# Nanobody substitutions against glutamyl-tRNA amidotransferase

The target was glutamyl-tRNA amidotransferase from the Microgenomates group, with this sequence: MLRQQIHDEMIAAMKAQDVKKLETVRYVWSEIKRVEIDAKHELTDEEVIELLRREVKKRQEAVVQMRAGGRLDGVEHEEAQLKIITSYLPQLMSREEIEGVVDEVIKAGQLDFGAVMREVMAKVKGKADGKMVSEIVREKLSLT

The starting nanobody, numbered sequentially like the target, was: EVQLVESGGGLVQAGGSLRLSCVASGIDLSNAMLAWYRQPPGNERDWVATIEGDDIDYADSVKGRFTVSRDNAKNTLYLQMNSLEPEDTATYYCWDFSRNIWGQGTLVTVSS

Structure prediction before any mutation:
């Protein structure tokens, strides 16, 4: 369970007095707990992955802006945090793997772009870039 | 200026109890991530427990024997230590994560 892994790694960072790792992992844990208050249940692995992917996107955008503004110390800090957060995420599916899922959904009879997208995004569970998925779906439906 | 001051250490026989206090000045403990650590003689500092808001975590070695609490009105963090064992002998420190500030420590000696 990813939720438990993150909590266990926060405790390990406490034991090691790894202040830099603790800063990032505690923040992630605090965000999980905040979302759980509103959701009124413990987050599933899929929900934790979704939270982490949003956090990665926000920080990647911040890094781009920091580089443009010449704030190299801020870049180094954000990149170190990104490395830790990304380590919890499953490896992204290859294009070929995504194509296989799209083919499965289309073979099941889904021909509507919106319906195919909804079903494919549910099956990949945050392991694929939504832009890449939509490109593949458009290609497959226009060839059908 | 931010300071953390521990007290309540002393000599106690195995099986006994002690309550440690950490009084803060210059910070508001109600919003802080606070921890207890201990340093056994001749060894490195070990994590004991952490409190942040309502979340409390304990090291496996102290679960069920130690309890962390906080009195916001007195700006004080507590560590209640029960069923003490000789292995609990250490200098105990409180720590404020946000500021990376340590107290001076209070010595607990547990005799067999």
């Amino acid at each position: 369970m990813l939720r438990q892994q993150i909590h266990d790694e926060m405790i390990a960072a406490m034991k090691a007095q790894d202040v830099k790792k603790l800063e990032t992992v505690r923040y992630v844990w605090s965000e999980i707990k905040r979302v759980e208050i509103d959701a009124k249940h413990e987050l599933t692995d899929e929900e934790v992955i979704e939270l982490l992917r949003r956090e990665v996107k926000k920080r990647q955008e911040a890094v781009v802006q920091m580089r443009a503004g010449g704030r190299l110390d801020g870049v180094e800090h954000e990149e170190a945090q990104l490395k830790i957060i990304t380590s919890y995420l499953p490896q992204l599916m290859s294009r070929e793997e995504i194509e296989g899922v799209v083919d499965e959904v289309i073979k099941a009879g889904q021909l509507d772009f919106g319906a195919v997208m909804r079903e494919v995004m549910a099956k990949v569970k945050g392991k694929a870039d939504g832009k890449m998925v939509s490109e593949i779906v458009r290609e497959k439906l226009s060839l059908t | 200026e931010v300071q953390l001051v521990e007290s309540g250490g002393g000599l106690v026989q195995a099986g006994g109890s002690l309550r440690l206090s950490c009084v803060a000045s210059g910070i508001d403990l109600s919003n802080a991530m606070l921890a207890w650590y201990r340093q056994p003689p001749g060894n490195e500092r070990d994590w004991v427990a952490t409190i942040e808001g309502d979340d409390i975590d304990y090291a496996d070695s102290v679960k069920g024997r130690f309890t962390v609490s906080r009195d916001n009105a007195k700006n004080t963090l507590y560590l209640q230590m029960n069923s003490l064992e000789p292995e609990d002998t250490a200098t105990y420190y409180c720590w404020d994560f946000s500021r990376n500030i340590w107290g001076q420590g209070t010595l607990v000696t547990v005799s067999s």

All structures and effects described here were computed from models of the interface, and none was measured.

## The CDR1 and CDR2 loops

The first candidate carried N31D in CDR1, where the asparagine had no consistent contact with the target. It was predicted to be strongly deleterious and could not be placed reliably on the target. Although the substitution added a negative charge, the contacts did not explain the result. The starting design remained the reference.

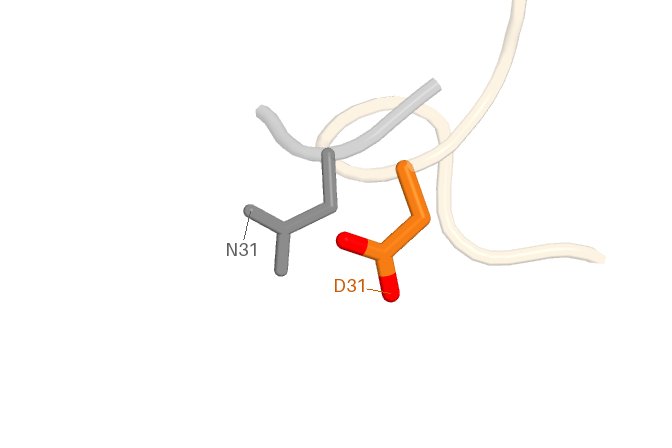
N31D, with no target residue near enough to draw; close-ups show the old side chain in gray, the new one in orange and target residues in blue. In every panel, a dashed line is a polar contact in that particular model; the text goes by what most predictions agree on, which may be fewer bonds.

T50L changed a CDR2 threonine that rested against target M14. A weaker binder was expected, and its position was uncertain. Leucine often suits a methionine neighbor, but its branched shape may have fitted this space poorly.

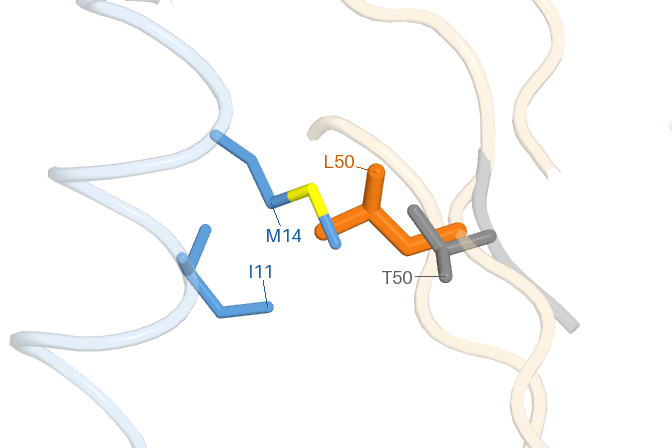
T50L overlaid on the earlier pose, with target I11 and M14.

D57T replaced a CDR2 aspartate that hydrogen-bonded to target H7 and lay against target I11. The substitution was predicted to be deleterious, with no dependable binding mode. Threonine probably gave up the carboxylate's interaction while offering too little surface in return.

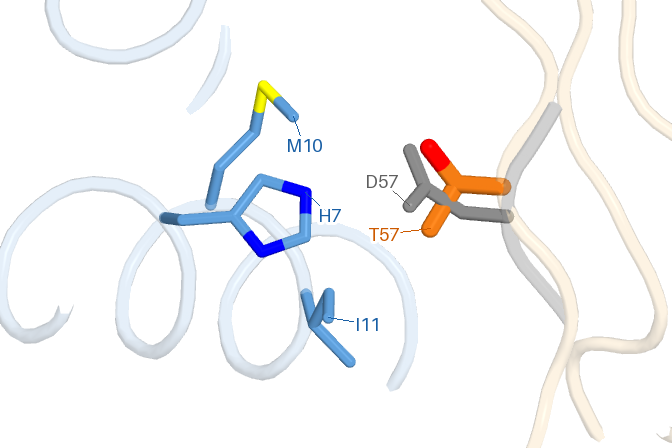
D57T with target H7, M10 and I11.

D55E lengthened a CDR2 side chain that formed a salt bridge with target K33. The predicted effect was neutral. Glutamate kept the bridge and also reached target W29, touching it and forming a hydrogen bond. The extra contact brought no evident gain, perhaps because a more flexible side chain costs more to hold still, and the reference kept D55.

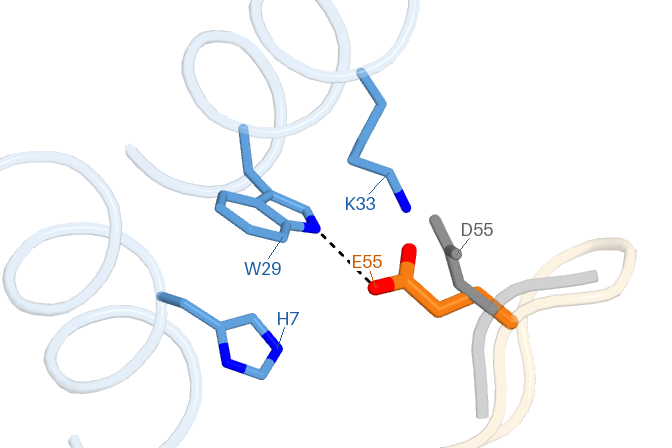
D55E with target H7, W29 and K33.

D55N+D57V+F97P altered the aspartate paired with target K33, the aspartate beside target H7 and I11, and a CDR3 phenylalanine lying against target L22, E23 and R26. This candidate was expected to be a much weaker binder, and its placement was unresolved. It removed two charges and an aromatic ring while constraining the CDR3 backbone, so no single cause could be assigned.

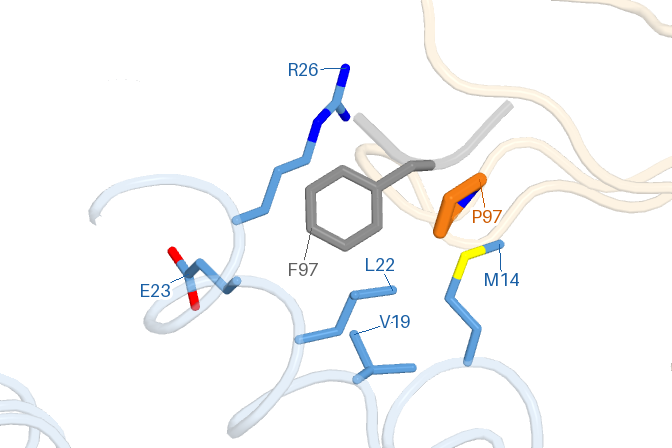
F97P with target M14, V19, L22, E23 and R26.

## CDR2 positions 52 and 57

E52M replaced the glutamate that formed a salt bridge with target R26. The prediction was deleterious, and no clear pose emerged. Methionine has a similar reach but no charge, so losing the pairing with arginine was a likely cause.

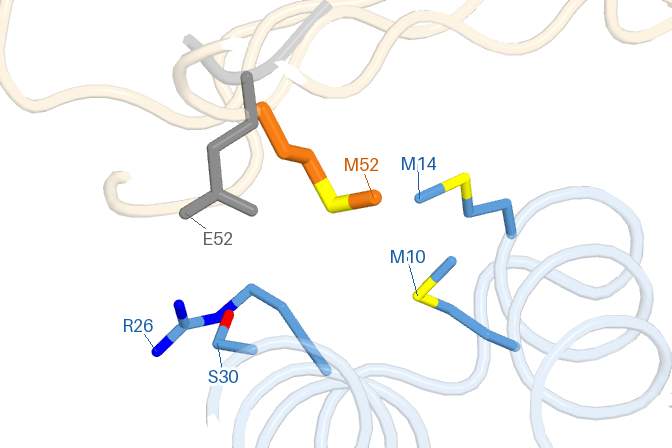
E52M with target M10, M14, R26 and S30.

E52I put a shorter, branched side chain in place of the same R26 partner. It too was expected to bind more weakly than the reference, with an uncertain orientation. Two different hydrophobic replacements had now fared alike, suggesting that the glutamate's polar end mattered.

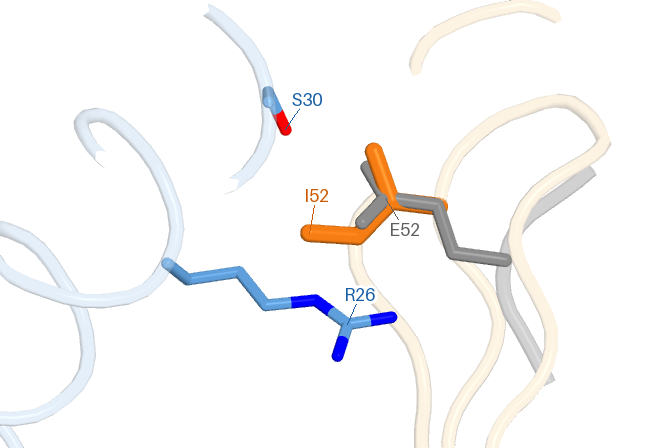
E52I with target R26 and S30.

D57Y returned to the aspartate that touched target H7 and I11. This substitution was predicted to be beneficial, and the candidate became the reference. Tyrosine stayed against I11 without the hydrogen bond to H7, and the whole nanobody shifted. Binder E52 now hydrogen-bonded to H7, binder W47 gained a backbone hydrogen bond with target Q17, and binder M33 moved from target M14 and R26 to M10. Binder Y37 lost its hydrogen bond to the M14 backbone.

A broad ring may have covered I11 in a way threonine could not, though the gain could also have come from the rearrangement as a whole.

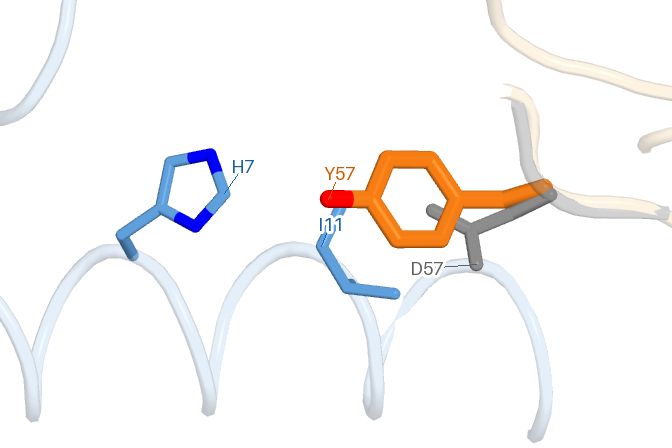
D57Y with target H7 and I11, the old binder overlaid on the new pose.

E52Y+Y57M+S98W changed the glutamate now bonded to target H7, the tyrosine on target I11, and a CDR3 serine that only grazed target R26 and S30. The combination was predicted to be strongly deleterious and gave no trustworthy complex. Crowding by two new rings or loss of the ring at 57 could each have contributed.

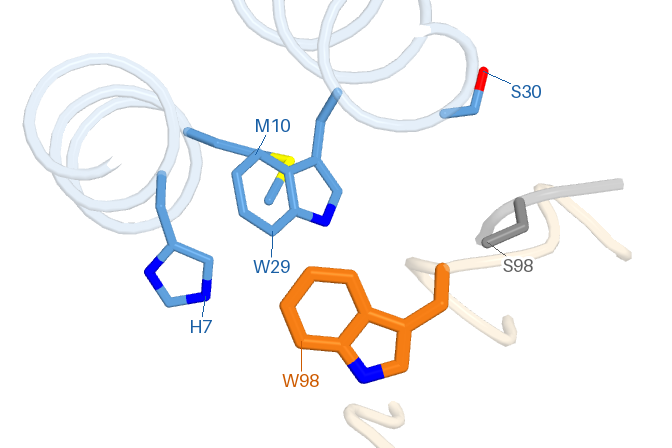
S98W with target H7, M10, W29 and S30.

## CDR3 and the neighboring positions

F97E introduced a carboxylate where the phenylalanine, in the shifted pose, contacted target M10, M14, R26 and W29 and made a backbone hydrogen bond with R26. A much weaker binder was expected, and the model could not settle on its placement. Despite the nearby arginine, this site was largely nonpolar, and burying a charge there was probably costly.

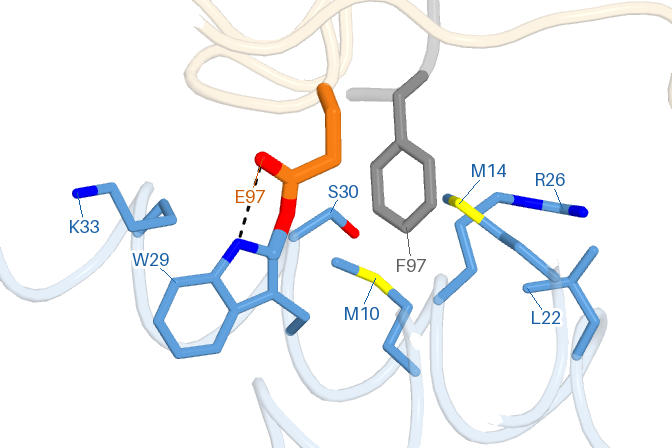
F97E with target M10, M14, L22, R26, W29, S30 and K33.

T50I+F97V+N100W replaced the threonine on target M14, the same phenylalanine, and a CDR3 asparagine resting against target R26. Together they were predicted to be strongly deleterious, leaving the binding mode in doubt. Valine may have been too short to fill the site, or tryptophan too bulky beside R26, but the effects could not be separated.

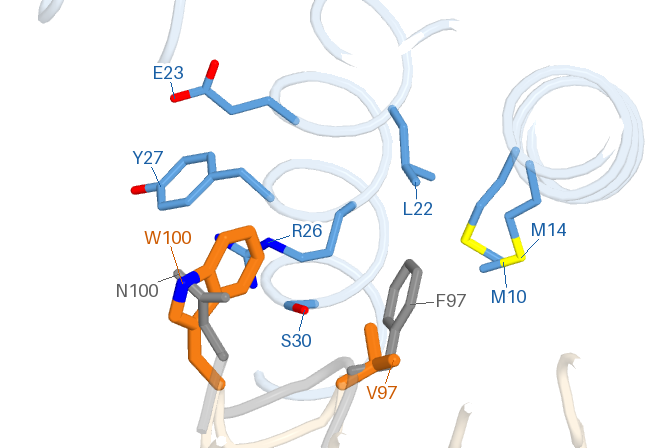
F97V+N100W overlaid on the earlier pose, with target M10, M14, L22, R26 and nearby residues.

M33R+T50S+F97M changed three residues facing the target's methionines: binder M33 touched M10, T50 touched M14, and F97 touched both. This candidate was expected to bind far more weakly and had no reliable pose. Methionine kept position 97 nonpolar, but arginine brought a positive charge toward a face already bearing target R26 and K33. Repulsion was plausible, although no substitution was tested alone.

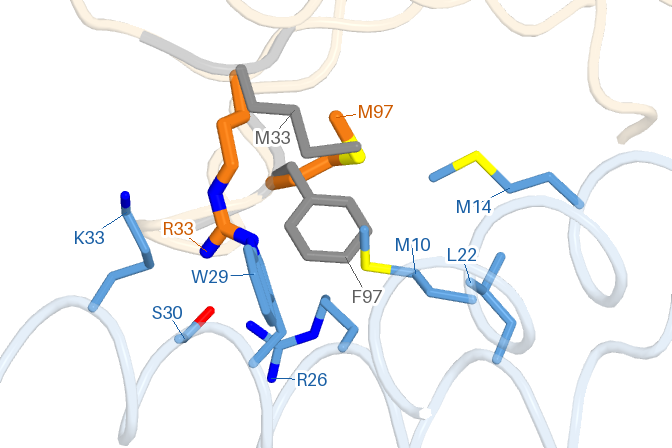
M33R+F97M overlaid on the earlier pose, with target M10, M14, R26, K33 and nearby residues.

F97S exchanged the ring lying among target M10, M14, R26 and W29 for a small hydroxyl side chain. The predicted effect was strongly deleterious, and the nanobody's position became uncertain. Serine probably left the site underfilled. Together with F97E, this suggested a need for nonpolar bulk at 97.

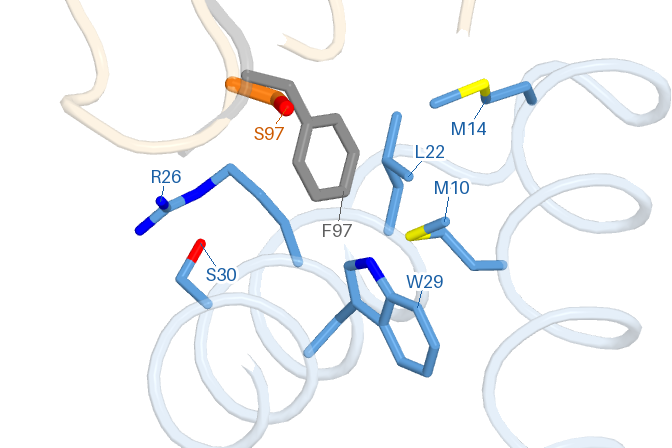
F97S overlaid on the earlier pose, with target M10, M14, L22, R26, W29 and S30.

E52N+Y57D+S98P altered the hydrogen-bond partner of target H7, the ring on target I11, and the serine at the fringe of target R26 and S30. It was expected to be a much weaker binder, with no well-defined complex. Restoring aspartate undid the earlier favorable substitution, but the shortened side chain at 52 and the proline in CDR3 may also have mattered. The D57Y design remained the reference.

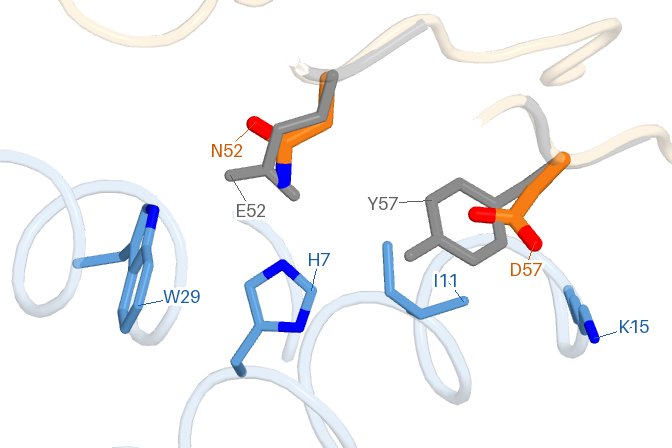
E52N+Y57D overlaid on the earlier pose, with target H7, I11, K15 and W29.

## The surface facing target M10 and M14

T50Y enlarged the threonine whose only target contact was M14. It was predicted to be beneficial and was carried into the reference. Tyrosine spanned target M10, I11 and M14, while binder M33 left M10 and touched target K33. The flat ring probably covered this nonpolar stretch of helix more fully. Leucine had been tried before the pose shifted, so either side-chain shape or the changed surroundings could explain the contrast.

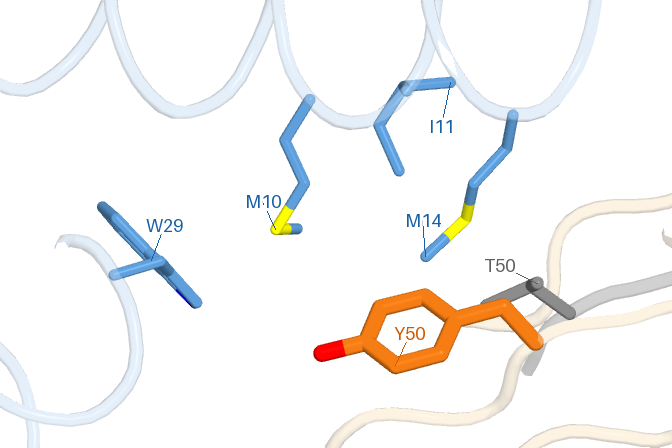
T50Y with target M10, I11, M14 and W29.

M33L+F97L+R99G replaced the methionine now against target S30 and K33, the phenylalanine now against target M10, M14, L22 and R26, and a CDR3 arginine that only brushed R26. The candidate was expected to be a stronger binder and became the reference. Binder L33 kept the contacts with S30 and K33. L97 retained M10 and R26, including the backbone hydrogen bond, but lost M14 and L22, and G99 had no persistent contact.

Leucine may have supplied enough nonpolar bulk with Y50 already covering M14, and removing R99 may have eased repulsion from target R26. No substitution could be credited individually.

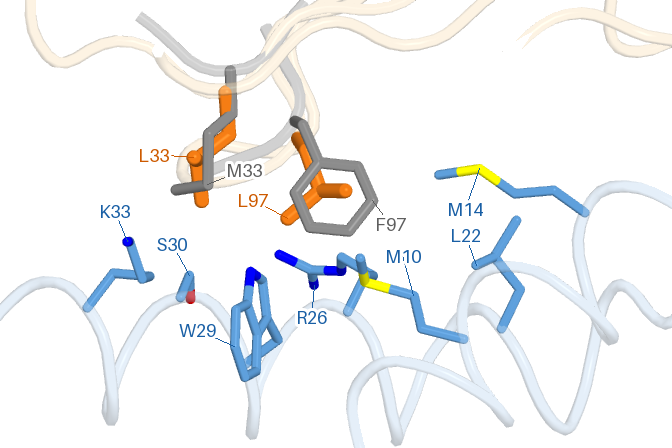
M33L+F97L with target M10, M14, L22, R26, W29, S30 and K33.

## The interface as a whole

The best design carried M33L+T50Y+D57Y+F97L+R99G. It was expected to be a much stronger binder than the starting nanobody, and its interface was modelled with confidence.

Its sequence was: EVQLVESGGGLVQAGGSLRLSCVASGIDLSNALLAWYRQPPGNERDWVAYIEGDDIYYADSVKGRFTVSRDNAKNTLYLQMNSLEPEDTATYYCWDLSGNIWGQGTLVTVSS

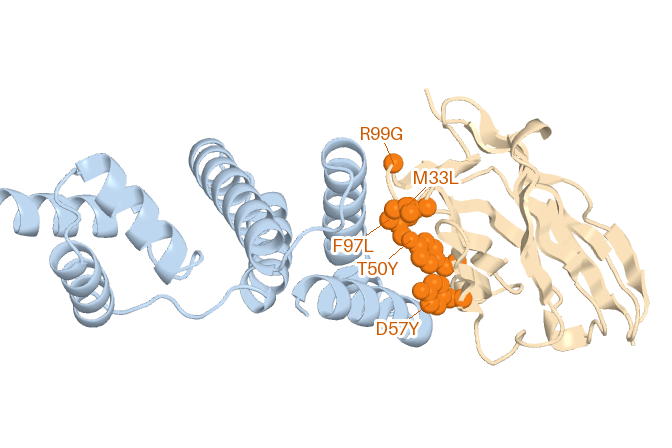
The final complex, with the target in pale blue, the binder in pale orange and the side chains that differ from the start as orange spheres.

The predictions favored aromatic cover for the target helix bearing H7, M10, I11, M14 and K15. Binder Y50 lay across M10, I11 and M14, Y57 against H7 and I11, and the unchanged framework W47 against M14 and K15. Tyrosine was the only replacement that helped on its own at either 50 or 57.

Around target R26, they favored a sizable nonpolar residue at binder position 97, phenylalanine or, in the final combination, leucine, with a backbone hydrogen bond to R26. Binder W95, S98 and N100 also engaged that arginine, and W95 reached target L22. Further along the same helix, binder L33 met target S30 and K33, and binder N31 met target I37.

Glutamate was preferred at binder position 52, where it ended up hydrogen-bonded to target H7 and W29 and in a salt bridge with target K33. The predictions disfavored hydrophobic replacements at 52, aspartate at 31, leucine at 50 and threonine at 57, all tested singly in the original pose, and serine or glutamate at 97 in the shifted one. Overall, they favored rings over the target's nonpolar patch, a filled site beside R26 and an acidic partner for the neighboring polar residues.